Designing an antibody Fv against a LytTR-type domain

How can one binder accommodate greasy leucines, exposed backbone and charged side chains, all close together? That is the problem posed by this site, made of helices, strands and loops, on an HTH LytTR-type domain-containing protein from Flavobacteriaceae.

Target sequence: MTISGKNKSETLKIFESDFVFAKAQQNYVDVYYKTEIGIEQKTFRNTLSNIMKQLPKAWQVHRSYLVNLDYLTSLEGNARKRFMRISETEETIPISQVYYEALHKRLSN

Starting Fv: VH: QVQLQESGAELVRPGASVKLSCKASGYTSIYYLMNWVKQRPGQGLEWIGNIWVNDRETNYNQKFKDKATLTVDKSSNTAYIQLSSPTSEDSAVYYCTRIYRTKSYWGQGTTLTVSA VL: DIQLTQSPALMSASPGEKVTMTCSASSSVHLFYWYQQKPRSSPKPWIYLASKLASGVPARFSGSGSGTSYSLTISSMEAEDAATYYCQQLFNSRITFGGGTKLELK

This is the structural model for those sequences.
């Protein structure tokens, strides 16, 4: 699959299974993906919503985070602070209340 | 593909400390959770504890906190369980396992026998 | 420290019978699994996320439940289904197993 920013010179070709998670900062999205040597990151000038449309395995769990749930290892926390730990990264992924119920239903199906 | 290879069967005398290993192969990342599970003959599965390989953060079942010590060697991607002061109650099969949302990987099991 | 209670501990079924076993949790769980184990073998992943069959599991198996109450059903018992079944949950990096349900062929 191919992921592009608003600037078409910013492109990335990866397999769907190589996508791990994405993180938005202001006007940029950092996309984390597997390579032969480990996890790597590419930054795109784009919105999280537009990046998500290009990522078939992306699941939104926070206003600023997309995750590939195939890497999900553990759900953590309590009603005040929910997050997940995934494989391939030391990063913890926050889960906001708005997305938690949809995530729970997705994990039950 | 990920494979978990456990060390071979062990026969030990009571009180002789023993260390079992679980090597992850086909996978170079250290960002995962390794679990250890005990099963005595004819009995159920008991979770001993686990270790996050990258930062060595451990979680123990309280029953095993004074019995088991979990460690890792990141360079060889190998997890270890050390059993202190073994008794006949420690005679069991010990599994290592990695569990994800839609996948799990289990070692073949290591039989530990603590002689009388 | 979520406890899982499986019921019954032991049951028998004749070929063709419908089998249902249960697992109840002391509090709500989210990542919930079933394993099948036969003598002298490691546990095999059987049902993940309460309801999704693992690869190679016959369609006669199904799982259901949410929150604190879960079940595994075999629509029509076959001889090869005789085994011990364990439920398992994972939350806050901690795992709990149920005590097991031993299913015997009658």
């Amino acid at each position: 699959m191919t992921i592009s920013g608003k600037n078409k010179s910013e492109t990335l070709k990866i397999f769907e299974s190589d996508f791990v998670f994405a993180k938005a900062q202001q006007n940029y999205v950092d996309v984390y993906y597997k390579t032969e040597i480990g996890i790597e990151q590419k930054t795109f000038r784009n919105t999280l919503s537009n990046i998500m449309k290009q990522l078939p395995k992306a699941w939104q769990v926070h206003r600023s985070y997309l995750v590939n749930l195939d890497y999900l290892t553990s759900l953590e926390g309590n009603a005040r602070k929910r997050f997940m730990r995934i494989s391939e990264t030391e990063e913890t992924i926050p889960i906001s209340q708005v997305y938690y119920e949809a995530l729970h239903k997705r994990l039950s199906n | 593909q990920v494979q978990l290879q456990e060390s071979g069967a062990e026969l030990v005398r009571p009180g002789a400390s023993v260390k079992l290993s679980c090597k992850a192969s086909g996978y170079t990342s250290i960002y995962y959770l390794m679990n250890w599970v005990k099963q005595r003959p004819g009995q159920g599965l008991e979770w001993i504890g686990n270790i996050w390989v990258n930062d060595r953060e451990t979680n123990y079942n309280q029953k095993f906190k004074d019995k088991a010590t979990l460690t890792v060697d990141k360079s060889s991607n190998t997890a270890y369980i050390q059993l202190s002061s073994p008794t006949s109650e420690d005679s069991a099969v010990y599994y290592c396992t990695r569990i994800y949302r839609t996948k799990s990987y289990w070692g073949q099991g290591t039989t530990l026998t603590v002689s009388a | 420290d979520i406890q899982l209670t499986q019921s019954p501990a032991l049951m028998s079924a004749s070929p063709g019978e419908k089998v249902t076993m249960t697992c109840s949790a002391s509090s709500s769980v989210h990542l919930f699994y079933w394993y099948q184990q036969k003598p002298r073998s490691s546990p095999k992943p059987w049902i993940y996320l309460a309801s999704k069959l693992a690869s190679g599991v016959p369609a006669r198996f199904s799982g259901s439940g949410s929150g604190t109450s879960y079940s595994l059903t075999i629509s029509s018992m076959e001889a090869e289904d005789a085994a011990t079944y364990y439920c398992q949950q994972l939350f806050n990096s901690r795992i709990t197993f149920g005590g097991g349900t031993k299913l015997e062929l009658k």

All structures and binding outcomes here are computational predictions, and none has been measured. H: and L: mark the binder's heavy and light chains, and residues without these prefixes belong to the target. Numbering runs sequentially along each chain, not by an antibody scheme. Each step is built on and compared with the current lead, initially the starting Fv.

Step 1. Problem: L:F91, in CDR-L3, packs against the strand residue L75. What does L:F91M do? Solution: It is predicted to diminish binding and is dropped. Methionine only grazes S74 and L75, suggesting that a flexible chain covers this leucine less well than an aromatic ring.

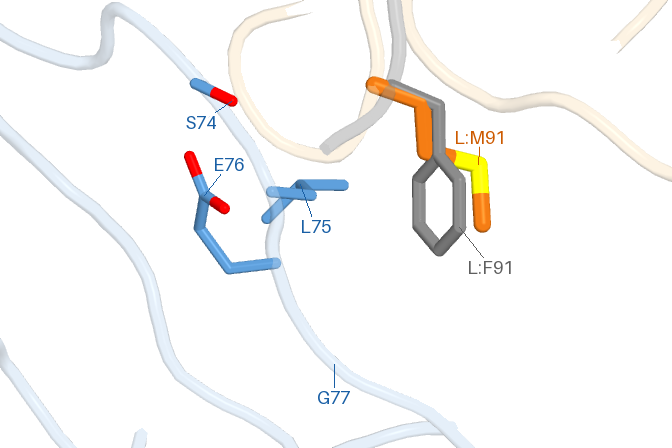
L:F91M beside S74, L75, E76 and G77, with the old side chain gray, the new one orange and target residues blue. Dashes in these pictures mark polar contacts in a single prediction; the description keeps to bonds found in a majority of the models.

Step 2. Problem: H:S29, in CDR-H1, hydrogen-bonds to the loop residue E88. How does H:S29L fare? Solution: Predicted binding is essentially unchanged, so serine stays. Leucine finds no lasting contact. The lost bond seems dispensable, perhaps because H:Y27 and H:Y31 also hold E88.

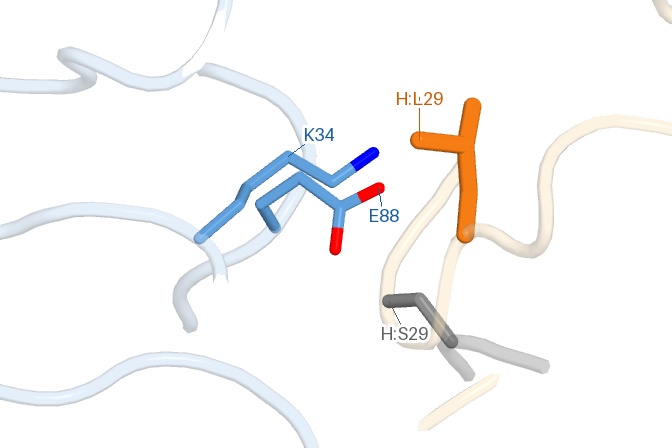
H:S29L with K34 and E88.

Step 3. Problem: L:S93, in CDR-L3, bonds to S74 and E76 through its backbone and also hydrogen-bonds to E76 through its side chain. What follows from L:S93E? Solution: The variant is expected to be a far weaker binder and is discarded. No reliable pose emerges, but a longer, negative side chain beside E76 would plausibly bring crowding and repulsion.

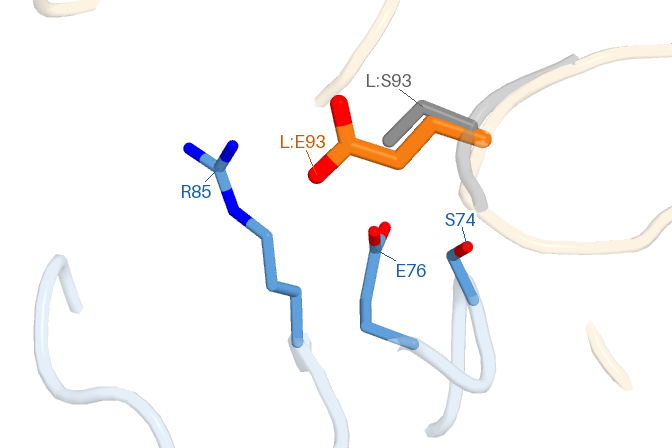
L:S93E overlaid on the earlier design's pose, with S74, E76 and R85.

Step 4. Problem: H:R101, in CDR-H3, packs against L69, L72 and L107, forms a salt bridge with D70, pairs backbones with L72 and sits near the like-charged R106. What about H:R101I? Solution: Predicted binding is about the same, and arginine is retained. Isoleucine nestles against L69, D70, L72 and L107. Nonpolar packing and relief from R106 may offset the lost polar bonds.

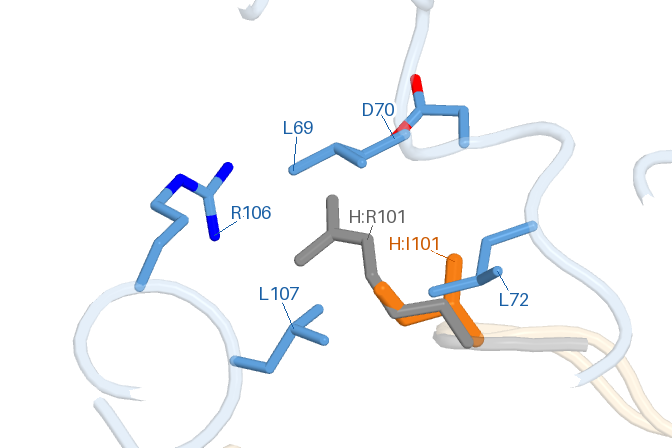
H:R101I among L69, D70, L72, R106 and L107.

Step 5. Problem: L:H30, in CDR-L1, rests on L75 and H104 and hydrogen-bonds to the target's Y100 and H104. How does L:H30I compare? Solution: It is predicted to boost binding and becomes the current lead. Isoleucine gives up the hydrogen bonds, keeps the packing and also reaches the helix residue L107. This leucine-lined patch apparently values nonpolar coverage over polar bonds.

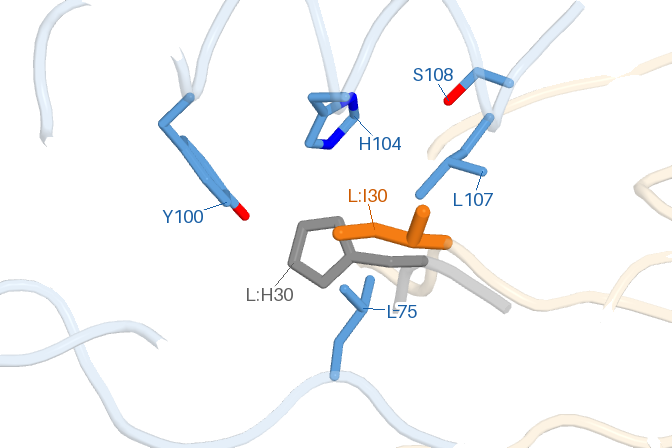
L:H30I with the target's L75, Y100, H104, L107 and S108.

Step 6. Problem: H:E57 forms a salt bridge with R85, H:I99 brushes T73, L:F91 covers L75, and L:I95 has no stable target contact. What does H:E57K/H:I99T/L:F91Y/L:I95V do? Solution: Predicted binding hardly moves, and the set is not adopted. L:Y91 still covers L75 and adds a hydrogen bond to the G77 backbone. H:K57 loses the salt bridge, though H:N54 now bonds to R85. H:T99 and L:V95 remain peripheral. Gains and losses may cancel, but individual effects cannot be separated.

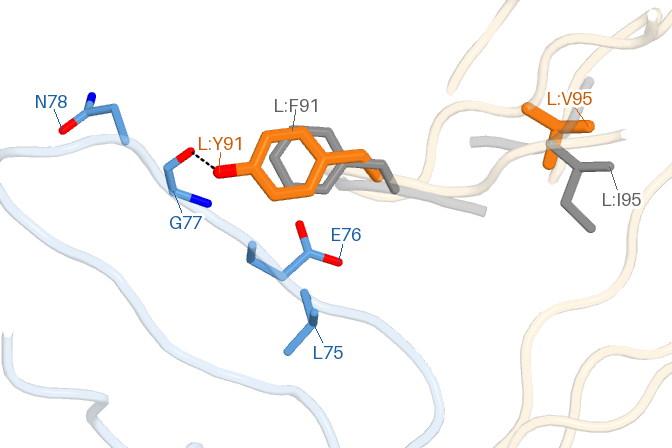
L:F91Y and L:I95V with L75, E76, G77 and N78.

Step 7. Problem: L:N92, in CDR-L3, pairs backbones with L75 and hydrogen-bonds to the backbone of G77. What is the effect of L:N92T? Solution: The mutation is computed to be unfavorable and is left behind. Threonine keeps the L75 pairing but misses G77, while L:I30 and L:L31 lose their packing on L75 and L72, respectively. Asparagine may help seat the neighboring loop as well as its own.

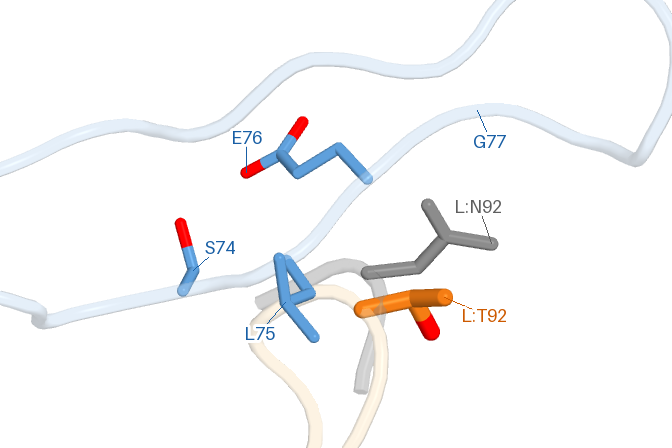
L:N92T with S74, L75, E76 and G77.

Step 8. Problem: L:L31, in CDR-L1, lies against L72 and L75. What happens with L:L31Y? Solution: Predicted binding is sharply reduced, so leucine stays. The variant cannot be placed on the target with confidence. One possible explanation is that the space by these leucines is too tight for a rigid ring with a polar tip.

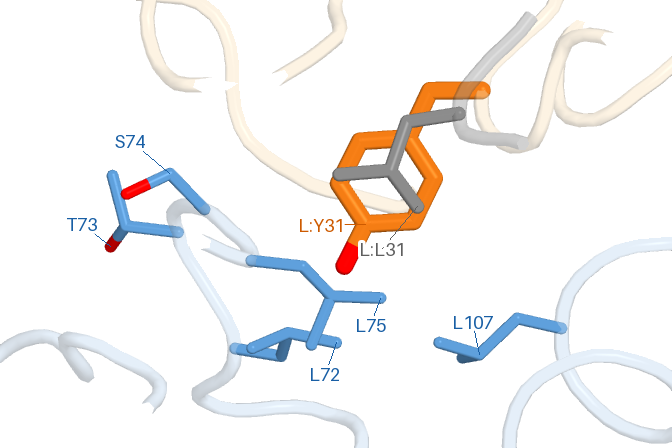
L:L31Y with L72, T73, S74, L75 and L107.

Step 9. Problem: H:Y31 pairs backbones with E88 and covers E88, T89 and E90. H:R101 engages L69, D70, L72 and L107, while L:N92 and L:S93 bond along S74 to G77. How does H:Y31V/H:R101Q/L:N92D/L:S93G fare? Solution: A weaker binder is expected, and the current lead stands. H:V31 no longer reaches E90, H:Q101 is left with a backbone bond to D70, and L:G93 lets go of E76. L:D92 preserves the L75 and G77 bonds but puts negative charge near E76. Any of these could contribute.

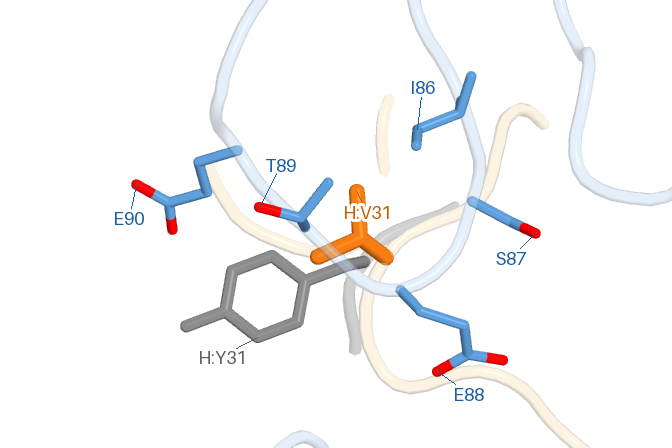
H:Y31V beside I86, S87, E88, T89 and E90.

Step 10. Problem: L:N92 bonds to the backbones of L75 and G77, on either side of the acidic E76. What does L:N92K do? Solution: It is predicted to diminish binding greatly and is rejected. Lysine loses both bonds and forms no salt bridge with E76. As with threonine, CDR-L1 packing on L72 and L75 slips. Precise backbone bonding seems to matter more here than a complementary charge.

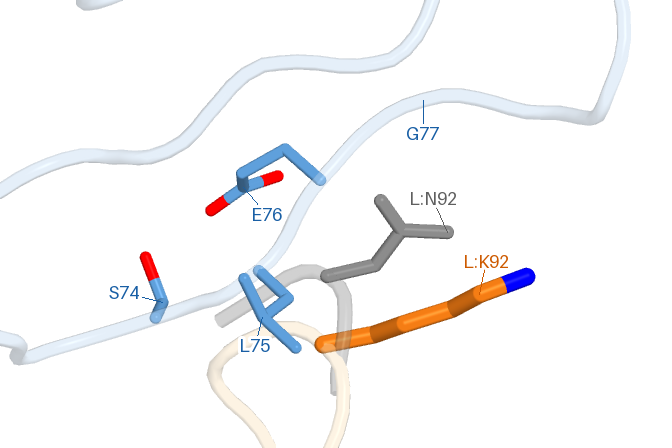
L:N92K with S74, L75, E76 and G77.

Step 11. Problem: L:K52, in CDR-L2, hydrogen-bonds to the backbone of the terminal N109. What comes of L:K52T? Solution: The mutation is computed to be roughly neutral and is not kept. Threonine makes no persistent contact, so the bond to this presumably mobile chain end is probably worth little.

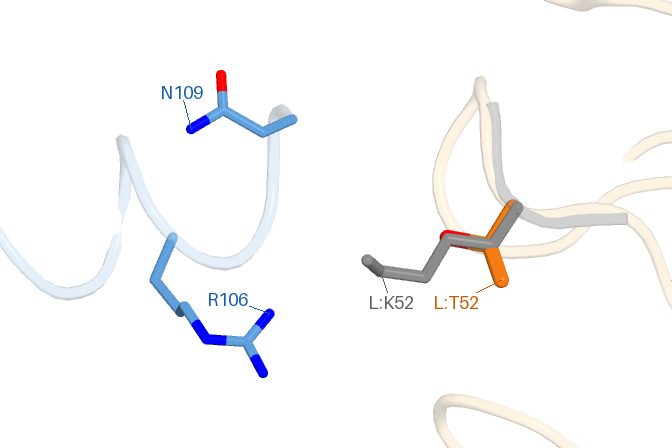
L:K52T with R106 and N109.

Step 12. Problem: H:Y31 covers E88 to E90, H:E57 pairs with R85, L:L49 skims L107 and N109, and L:N92 bonds to L75 and G77. How does H:Y31W/H:E57L/L:L49I/L:N92S compare? Solution: The combination is computed to be highly unfavorable and is set aside. With no dependable pose, contacts cannot explain the result. Replacing L:N92 is a suspect, given steps 7 and 10, but nothing isolates it here.

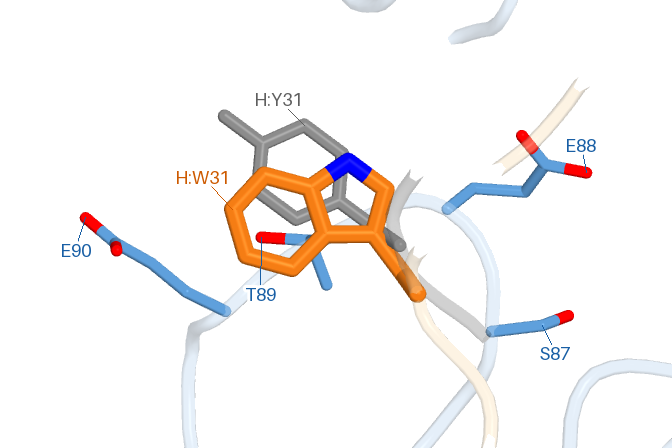
H:Y31W with S87, E88, T89 and E90.

Step 13. Problem: L:L49, in CDR-L2, makes only glancing contact with L107 and N109. What is the effect of L:L49M? Solution: Predicted binding is improved, and this variant, still carrying L:I30, becomes the current lead. Methionine settles onto L107, although L:L31 loses its packing on L72. The longer, unbranched side chain probably reaches the helix more easily.

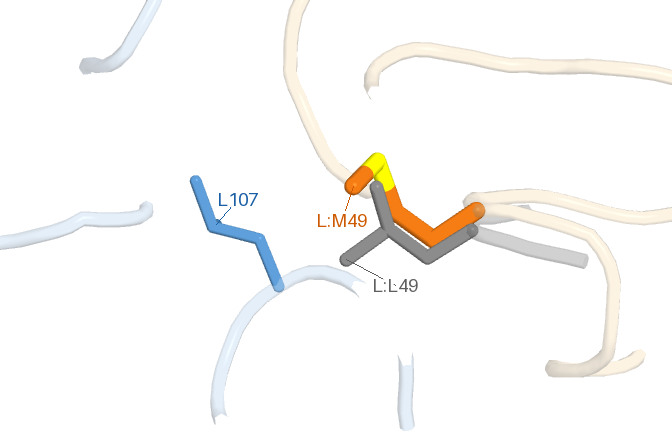
L:L49M beside L107.

Step 14. Problem: In CDR-H2, H:N54 lightly touches E90 and H:D55 forms a salt bridge with R85. H:T102 grazes D70, and L:L90 rests on S74. What does H:N54S/H:D55E/H:T102L/L:L90I do? Solution: It is expected to give a stronger binder, and all four mutations enter the current lead. H:S54 hydrogen-bonds to E90. H:E55 keeps the salt bridge and packs against E90 despite their like charges. H:L102 leans on D70, and L:I90 stays on S74. Meanwhile, H:R101 forms bonds to Y71 and the S17 backbone, and L:L31 regains L72. A closer overall fit may explain the gain, which belongs to the set as a whole.

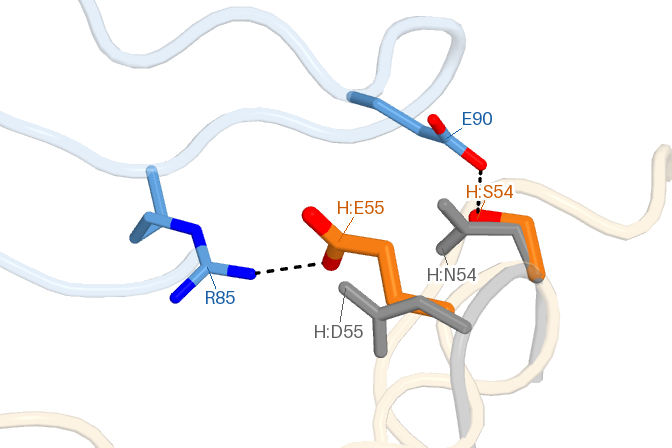
H:D55E and H:N54S with R85 and E90.

Step 15. Problem: H:Y100, in CDR-H3, now makes only faint contact with K34. What follows from H:Y100H? Solution: Predicted binding is effectively unchanged, so tyrosine remains. Histidine gains a hydrogen bond to T73, which may do little more than replace bonds to water.

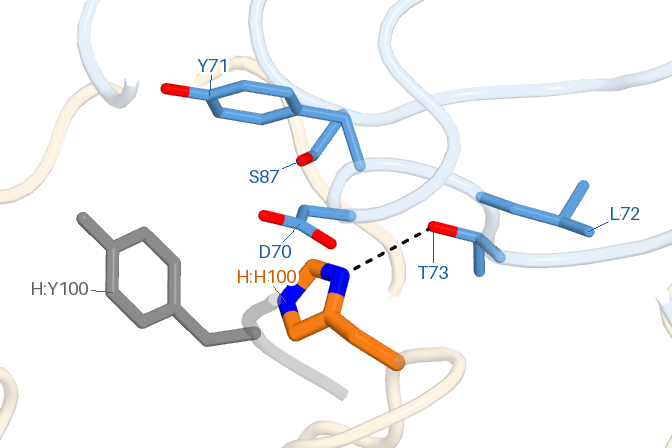
H:Y100H, with the old binder overlaid on the new pose, near D70, Y71, L72, T73 and S87.

Step 16. Problem: H:W52 lies across T73 and R85, H:E57 pairs with R85, H:L102 rests on D70, and L:F91 covers L75 and E76. How does H:W52L/H:E57Q/H:L102F/L:F91N fare? Solution: Predicted binding is greatly reduced, and the set is dropped. H:F102 spreads over L69, D70, L72 and L107, but H:L52 and H:Q57 scarcely reach R85, L:N91 only brushes S74 and L75, and H:S54 loses E90. Removing the aromatic rings at H:W52 and L:F91 may outweigh the added packing, though no mutation can be singled out.

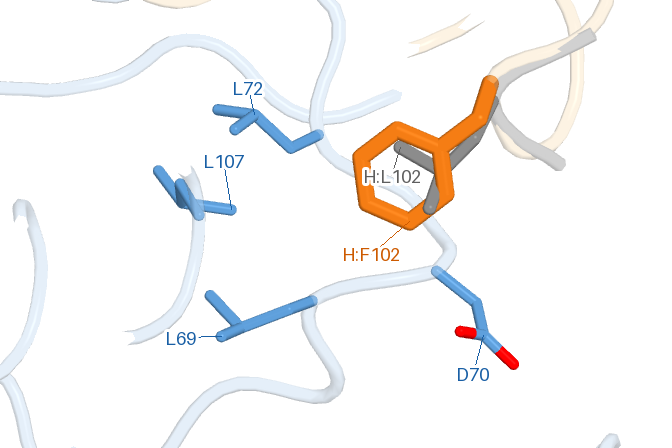
H:L102F with L69, D70, L72 and L107.

The best design overall comes from step 14 and carries H:N54S/H:D55E/H:T102L/L:H30I/L:L49M/L:L90I. Its interface is modelled with confidence, and it is expected to be a far stronger binder than the starting Fv.

Final Fv: VH: QVQLQESGAELVRPGASVKLSCKASGYTSIYYLMNWVKQRPGQGLEWIGNIWVSERETNYNQKFKDKATLTVDKSSNTAYIQLSSPTSEDSAVYYCTRIYRLKSYWGQGTTLTVSA VL: DIQLTQSPALMSASPGEKVTMTCSASSSVILFYWYQQKPRSSPKPWIYMASKLASGVPARFSGSGSGTSYSLTISSMEAEDAATYYCQQIFNSRITFGGGTKLELK

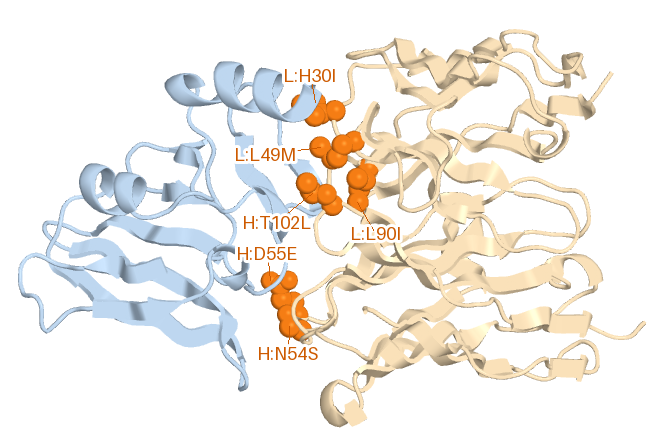
The final complex, with the target pale blue, the binder pale orange and side chains that differ from the start as orange spheres.

What does this target want from a binder? The predictions favor well-fitted nonpolar side chains over L72, L75, H104 and L107: isoleucine at L:30, leucine at L:31, methionine at L:49 and an aromatic ring at L:91. Along S74 to G77, they favor the compact polar residues L:N92 and L:S93, which combine backbone and side-chain hydrogen bonds.

In the best model, the heavy chain holds E88 to E90 with H:Y31 and H:S54, surrounds R85 with the aromatic H:W52 and the acidic H:E55 and H:E57, and covers D70 with H:L102. These choices are less certain, having been varied only in combinations. H:29, H:100, H:101 and L:52 each tolerate the single substitution tried there.

The predictions argue against tyrosine at L:31, methionine at L:91, acidic residues in CDR-L3 beside E76, and above all replacing L:N92, since every variant that does so is expected to bind more weakly.